# A nanobody on the helices of ribosomal protein bS20

The surface this nanobody covers is a helical face of bS20, a protein of the small ribosomal subunit, here from an unclassified Bacillota bacterium. Lysines dot the face, alongside nonpolar side chains and a couple of acidic ones.

The target sequence is: MSQIKSQKKRNITNEKARQANASQKSTLRTACKKVAKAVEDKNLTEAKELLKAAVALIDHSVSTGLQHQNTANRQKAHLMKLVYSLEVSAKAAE

The starting nanobody, of 113 residues, is: EVQLVESGGGVVQPGGSLRLSCVASRITYRLLSMAWYRQTPGNQRDWLATIFIDGTTNYADSVKGRFTVSRDNAKNTVYLQMNSLRPEDTALYYCRDFLYDYWGQGTLVTVSS

Predicted structure:
């Protein structure tokens, strides 16, 4: 009785963890795409706000074990370089 | 809430060297992509160098080859190594958090004989 319930509980827990990880990855991917889109649209103010949100999600992904710190740092640096390039271009056009 | 704290400024002769440091006022705030600026009285802050969280760097032409920005993530510190200092490098030096626009109070560098 308890071994059968324990196996069923474990299977449900593993599937819930898999679904939560997939949802978190999707949310993170969407946040990164929003930053890239705002940069493509030359909207510096929006890009910086979206970047703040993306950095928070990336940092959360490390605290939850979704990503390793080195992967998170590369991801943050990539997004920051996109927005940085836009900021430099905007200042040059002024 | 978060302030950046610069240190390492002082008086140095032309040709001399100084190393500036930048830390966050809150130990829980991890430094991100950071930039160094300098300012003389009556002028705008001039950008000098940027270091990204992955360690890549950019420099203004005016300091390229003389200044080196670096970071030690274990100490949560960003540095500006200034070599071959000239009197025109005399200024108040600031670090800036690119993303949140946090600034420090500045550290004074005086290059004079």
């Amino acid at each position: 009785m308890s071994q059968i319930k324990s196996q069923k509980k474990r299977n449900i827990t593993n599937e819930k963890a898999r679904q939560a990880n997939a949802s978190q990855k999707s949310t993170l991917r969407t946040a990164c795409k929003k930053v890239a889109k705002a940069v493509e649209d030359k909207n510096l103010t929006e890009a910086k706000e979206l970047l703040k949100a993306a950095v928070a999600l990336i940092d959360h992904s490390v605290s939850t074990g979704l990503q390793h710190q080195n992967t998170a740092n590369r991801q943050k640096a990539h997004l920051m370089k996109l927005v940085y390039s836009l900021e430099v271009s905007a200042k040059a056009a002024e | 809430e978060v302030q950046l704290v610069e240190s390492g400024g002082g008086v140095v002769q032309p040709g001399g060297s100084l190393r500036l440091s930048c830390v966050a006022s809150r130990i829980t705030y991890r430094l991100l992509s950071m930039a160094w600026y300098r300012q003389t009285p009556g002028n705008q802050r001039d950008w000098l160098a940027t270091i990204f969280i992955d360690g890549t760097t950019n420099y203004a032409d005016s300091v390229k080859g003389r200044f080196t920005v670096s970071r030690d993530n274990a100490k949560n510190t960003v540095y500006l190594q200034m070599n071959s200092l000239r009197p025109e490098d005399t200024a108040l030096y600031y670090c800036r958090d690119f993303l949140y626009d946090y600034w420090g109070q500045g550290t004074l560098v005086t290059v004079s004989s």

Residues are numbered sequentially along each chain, not by an antibody scheme. Every structure here, and every verdict on binding, comes from computation rather than measurement. Each mutant is built on the best design so far and compared with it.

## CDR1 and the target's M80

The binder's S33 only grazes the target's M80. Is S33K predicted to help, hurt or do nothing? It hurts badly. K33 lies against M80 and hydrogen-bonds to the backbone of the target's E94, but the nanobody shifts, and its T50 and F52 lose the target's Y84. A long, positive side chain may fit poorly on this lysine-rich face.

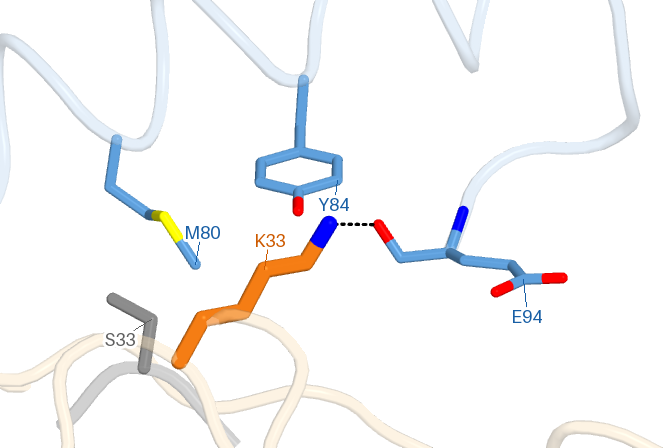
S33K near the target's M80, Y84 and E94, with the old side chain gray, the new one orange and target residues blue. Only one of the repeated predictions is pictured each time, with dashes for its possible hydrogen bonds; the text counts only contacts that most of the models share.

Next door, the binder's L32 rests on M80. Is L32D one to keep or toss? Keep: predicted binding improves, and this becomes the best design so far. D32 forms a salt bridge with the target's K76, while the binder's S33, F98 and L99 settle onto M80. Either the charge pair or the removal of leucine's bulk could be responsible.

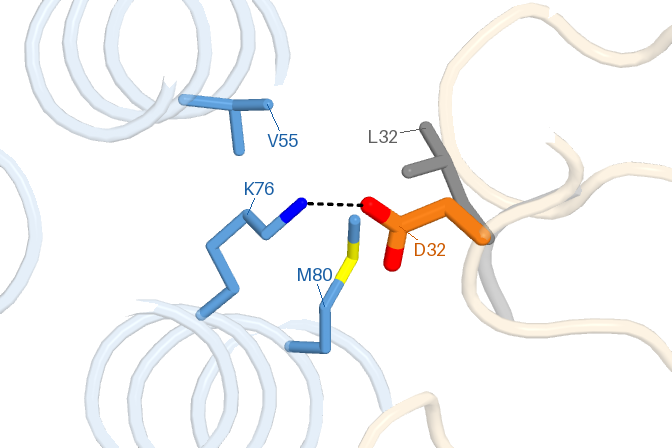
L32D with the target's V55, K76 and M80.

## The CDR3 loop

The binder's F98 touches the target's M80, V83, Y84 and E87, and makes a backbone hydrogen bond to its K48. Which is predicted to bind more strongly, F98M or the best design so far? The mutant does, so M98 joins D32. It touches only M80 and Y84, and the binder's F52 leaves Y84. A flexible side chain may sit more comfortably here, but the contacts do not explain the gain.

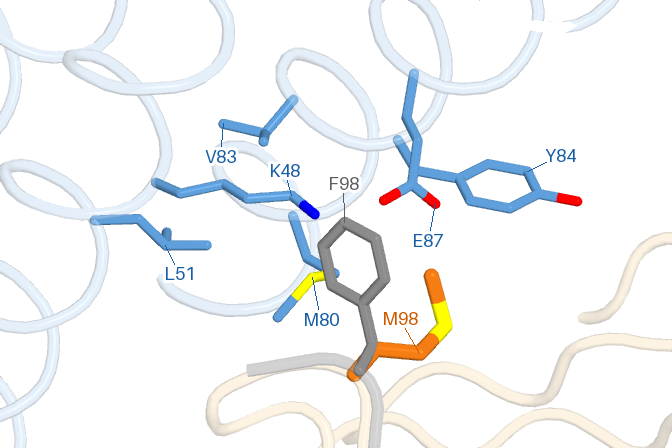
F98M with the target's K48, L51, M80, V83, Y84 and E87.

The binder's R96 pairs with the target's E87 but lies near the like charge of K48. Which way does computed affinity move with R96A? Sharply downward. A96 makes no lasting contact, the nanobody shifts, and its D101 loses a salt bridge to K48. Arginine may help hold the loop in position.

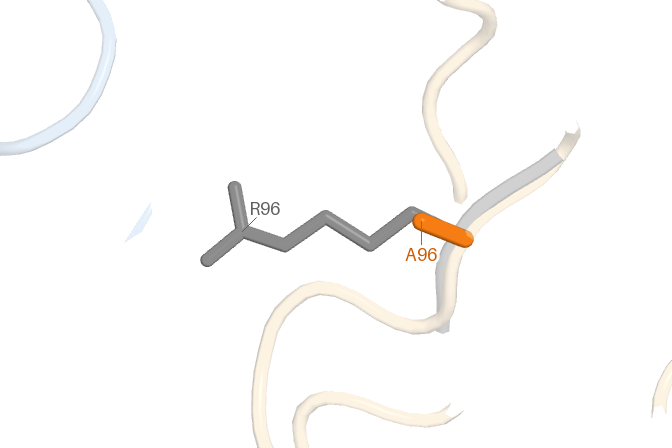
R96A, with the old binder laid onto the new pose and no target residue close enough to draw.

## CDR2 and its neighbors

The binder's S33 now touches the target's M80, and its F52 covers M80 and K81. Would S33D/F52V be expected to lose grip? Yes, a great deal. The nanobody docks differently, with D33 hydrogen-bonded to the target's Y84 and touching V88, and V52 against Y84, S85 and V88. Both have left M80, though neither mutation can be blamed individually.

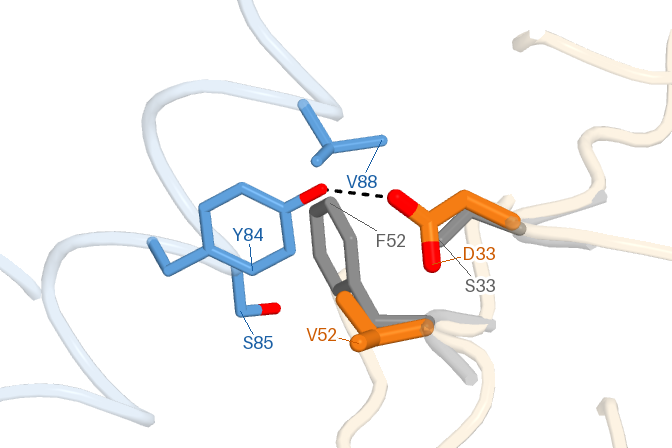
S33D/F52V by the target's Y84, S85 and V88, with the old binder laid onto the new pose.

What affinity change is expected from F52K alone, replacing the binder's ring over M80 and K81? A large decrease. No reliable binding arrangement emerges. Lysine probably covers the methionine poorly while bringing positive charge up to the target's K81.

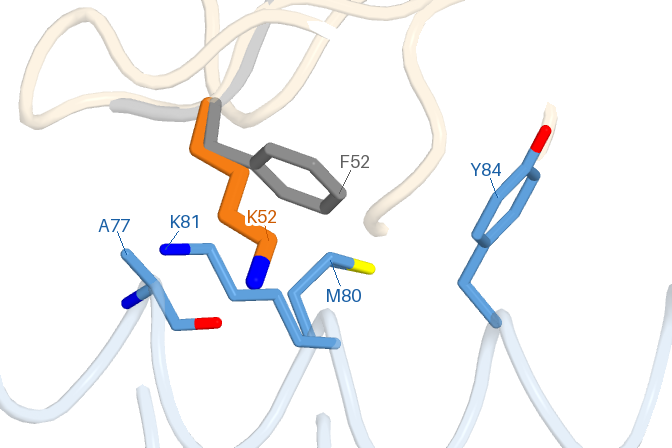
F52K laid onto the earlier pose, by the target's A77, M80, K81 and Y84.

Over in CDR3, the binder's Y100 leans on the target's K52. Is Y100F beneficial, detrimental or neutral in the prediction? Neutral, so tyrosine stays. F100 makes the same contact, suggesting that the hydroxyl adds little.

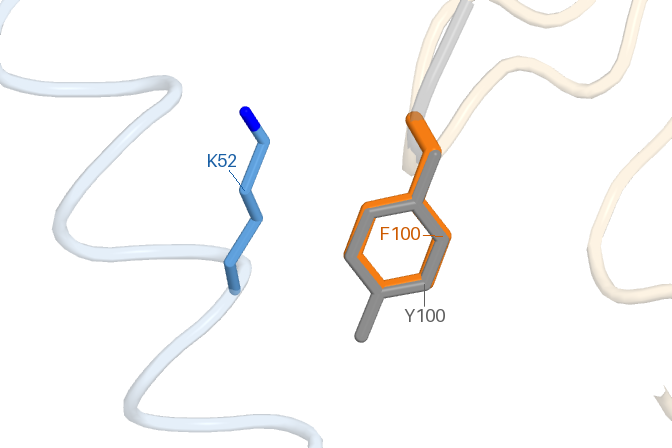
Y100F beside the target's K52.

The binder's D54 touches the target's N73 and A77 and forms a salt bridge with K81. Should D54E be kept or tossed? Either would do: predicted binding is about the same, and aspartate stays. E54 preserves those contacts and also reaches the target's R74. There seems to be room for a longer acid.

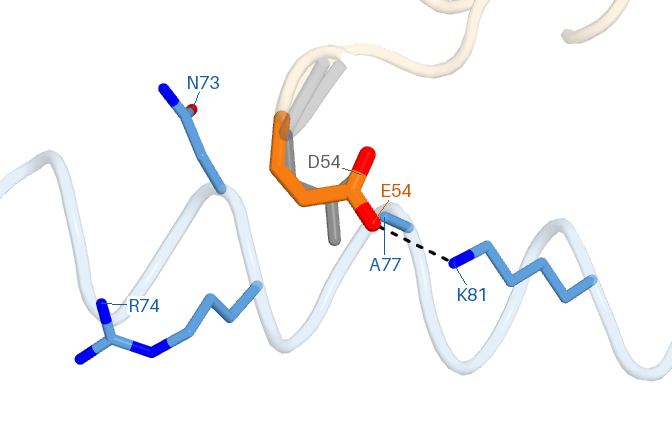
D54E with the target's N73, R74, A77 and K81.

Back at the binder's S33, on M80, and F52, on M80 and K81, does S33E/F52Y or the best design so far bind more strongly in the model? The best design so far, by a wide margin. The mutant cannot be placed with confidence. An acid beside M80 or an extra hydroxyl on the ring could be at fault.

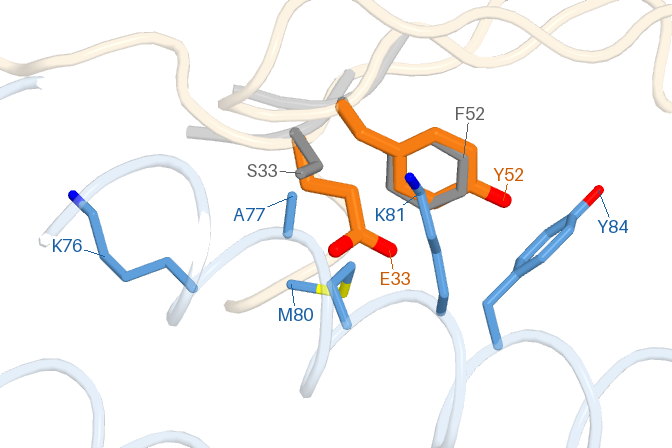
S33E/F52Y laid onto the earlier pose, by the target's K76, A77, M80, K81 and Y84.

Where does predicted affinity go with D54Q, which replaces the binder's acid facing N73, A77 and K81 with an amide? Steeply down. Q54 retains only A77, the binder's T56 loses its hydrogen bond to K81, and M98 comes off M80. Glutamine is about the size of the tolerated glutamate, so the missing charge is the likely cause.

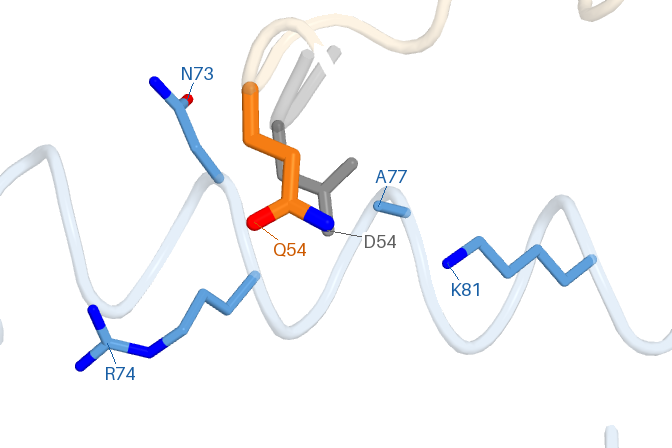
D54Q with the target's N73, R74, A77 and K81.

Would D54W, putting a large ring at that same spot, loosen the modelled grip? Yes, severely, and no convincing pose remains. Tryptophan cannot form the salt bridge to the target's K81, and its bulk may add to the problem.

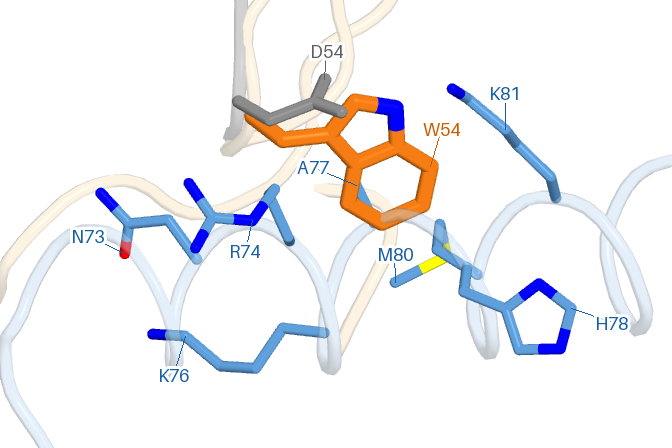
D54W laid onto the earlier pose, among target residues including N73, R74, A77 and K81.

## Around the target's L51, M80 and Y84

The binder's S33 touches M80, while its N58 has no regular partner on the target. What is the expected affinity change for S33Y/N58V? An increase, and both mutations are carried forward. Y33 spans the target's L51 and M80, V58 meets Y84, and D32 gains M80. Broader nonpolar coverage plausibly helps, though the credit cannot be divided.

There are costs: the binder's M98 leaves M80 and Y84, its R30 and D32 approach like charges at the target's K76 and D59, and R96 loses its bridge to E87. That bridge is therefore unlikely to be arginine's whole contribution.

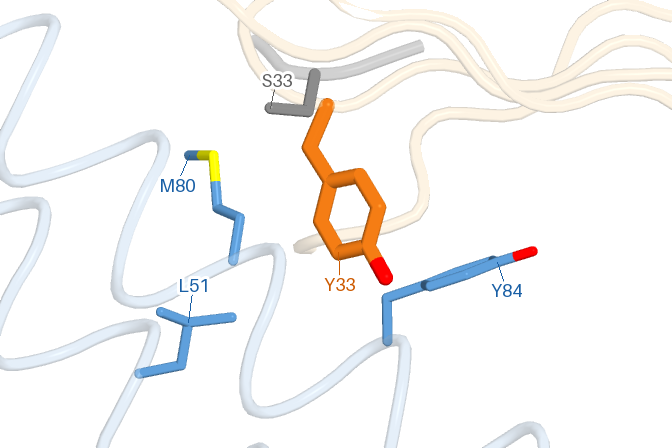
S33Y with the target's L51, M80 and Y84.

The binder's F52 now covers the target's M80, K81 and Y84, and Y100 still leans on the target's K52. Is F52S/Y100A predicted to be beneficial, detrimental or neutral? Strongly detrimental. With both rings gone, the complex has no dependable pose. Lost packing is a likely reason, but each ring's share is unknown.

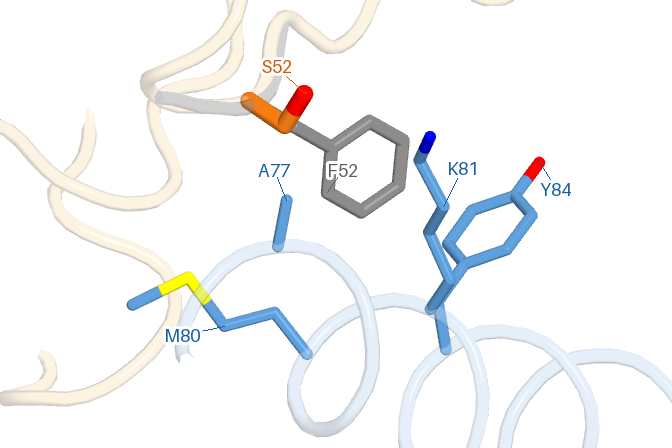
F52S laid onto the earlier pose, by the target's A77, M80, K81 and Y84.

## CDR1 and the surrounding charges

The binder's R30 forms a salt bridge with the target's D59 while sitting near K76. Is R30H one to keep or toss? Toss: predicted binding worsens. H30 makes no consistent contact and D32 slips off M80, although the binder's W47 gains Y84, I53 gains M80 and R96 regains E87. The D59 bridge appears to be worth the nearby repulsion.

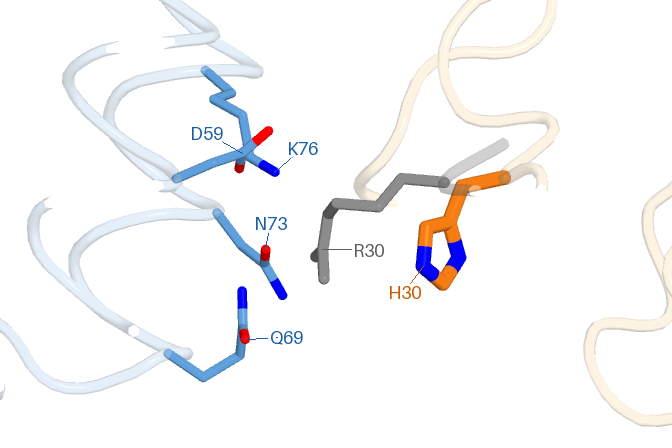
R30H with the target's D59, Q69, N73 and K76.

The binder's D32 touches the target's M80, pairs with K76 and lies near the acidic D59. Between D32Y and the best design so far, which is the stronger predicted binder? The best design so far, by a long way. Y32 touches the target's V55 and M80 and hydrogen-bonds to D59, while the binder's Y33 gains a hydrogen bond to E87 and T50 meets Y84. The K76 bridge is gone and the ring may be too bulky, but the contacts alone hardly explain so large a drop.

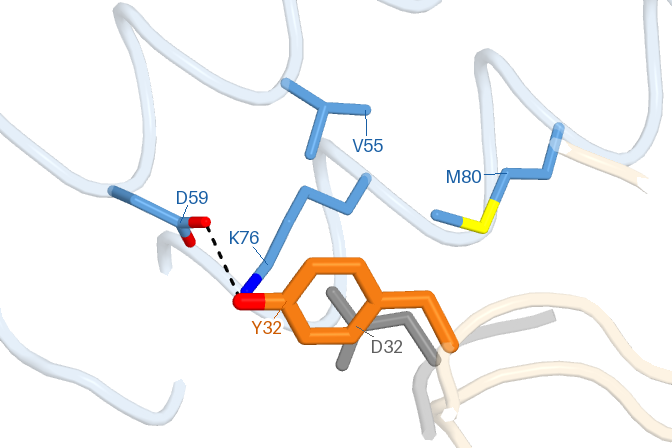
D32Y with the target's V55, D59, K76 and M80.

The binder's Y33 stretches across the target's L51 and M80. In which direction does Y33T move computed affinity? Far downward. The binding arrangement becomes uncertain, probably because threonine cannot span that patch. This single change suggests that the ring matters in the current design.

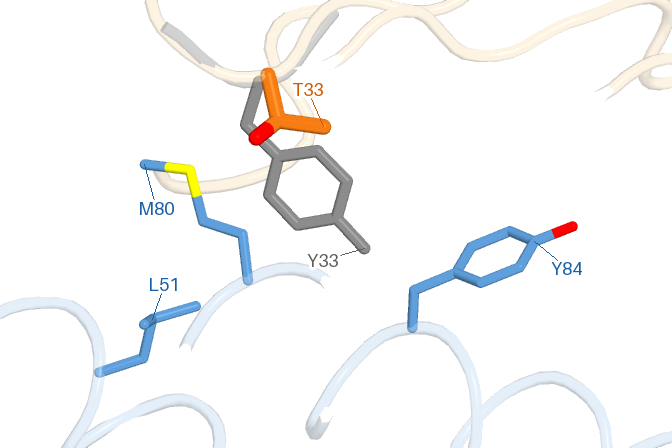
Y33T laid onto the earlier pose, by the target's L51, M80 and Y84.

Alongside Y33 on L51 and M80, the binder's L99 nestles against the target's L51, K52 and V55. Would Y33S/L99D be expected to lose grip? Yes, heavily, with no trustworthy pose left. Shrinking the ring and putting charge against nonpolar residues could each contribute.

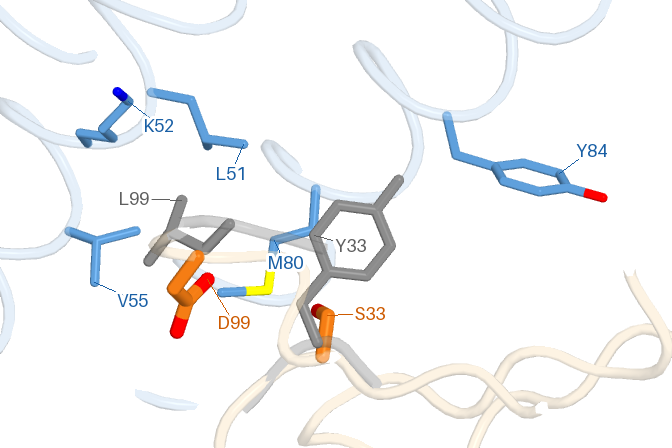
Y33S/L99D laid onto the earlier pose, by the target's L51, K52, V55, M80 and Y84.

What affinity change is expected from D32S, at the binder position facing D59, K76 and M80? None to speak of, so aspartate stays. S32 touches only M80, shedding both the salt bridge and the repulsion. The binder's Y33 gains Y84 and a hydrogen bond to E87, while I53 leaves A77 and V58 leaves Y84. Being small and polar may matter more here than being charged.

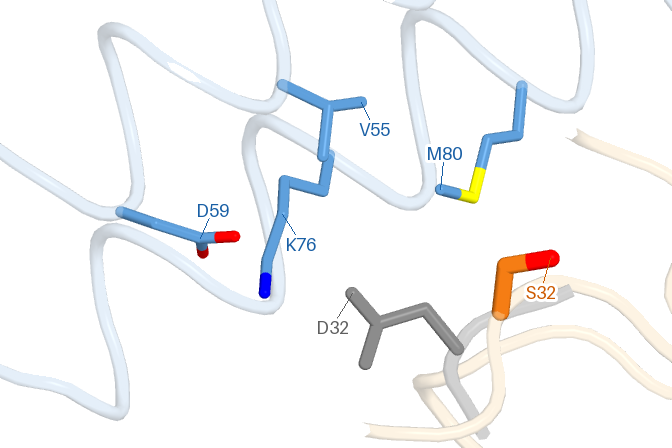
D32S with the target's V55, D59, K76 and M80.

With the binder's D32 still on K76 and M80, its T56 touches and hydrogen-bonds to the target's K81. Does D32L/T56D help, hurt or leave predicted binding alone? It hurts greatly. D56 forms a salt bridge with K81, but L32 finds no stable contact and Y33 leaves L51, despite new contacts around M80 and Y84. Leucine's return fits the earlier pattern at position 32, though T56D may share the blame.

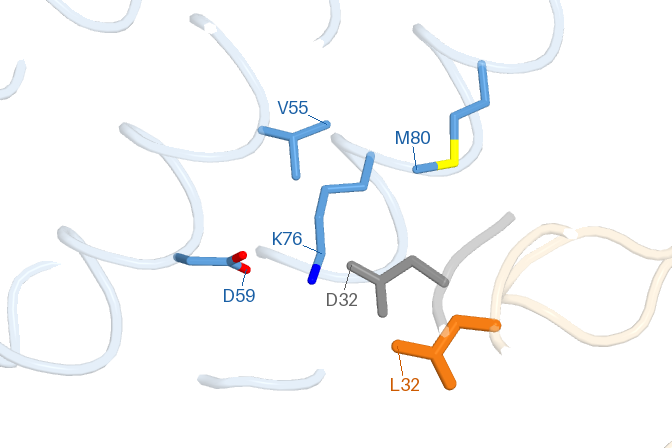
D32L with the target's V55, D59, K76 and M80.

## What this face of bS20 wants

The best design overall is L32D/S33Y/N58V/F98M. It is predicted to bind far better than the start, with a confidently modelled interface.

Its sequence is: EVQLVESGGGVVQPGGSLRLSCVASRITYRLDYMAWYRQTPGNQRDWLATIFIDGTTVYADSVKGRFTVSRDNAKNTVYLQMNSLRPEDTALYYCRDMLYDYWGQGTLVTVSS

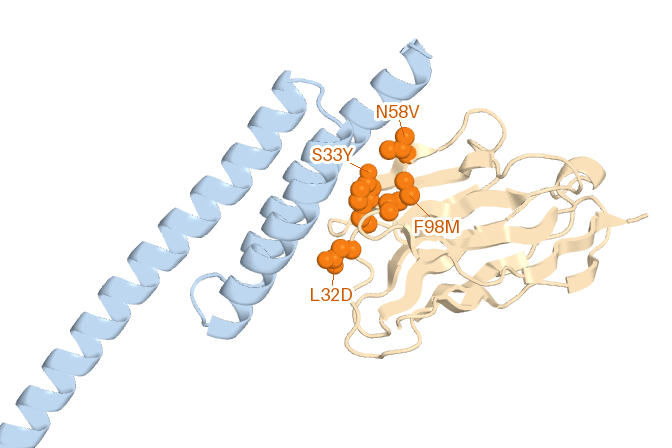
The final complex, with the target pale blue, the binder pale orange and side chains that differ from the start as orange spheres.

The predictions favor aromatic cover over the target's L51, M80 and Y84, supplied by the binder's Y33 and F52. The binder's V58 and L99 extend that nonpolar surface, although neither was changed alone. Methionine is preferred to phenylalanine at 98 despite having no steady contact in the final model, and either tyrosine or phenylalanine serves at 100.

Around that center, they favor an acid at binder position 54 for the target's K81, arginine at 30 for the target's D59, and arginine at 96. Binder position 32 does best with a small polar residue, aspartate or serine.

The changes to avoid, on these predictions, are lysine at binder positions 33 or 52, shrinking Y33, bulky side chains at 32, and removing the charge at 54 or 96.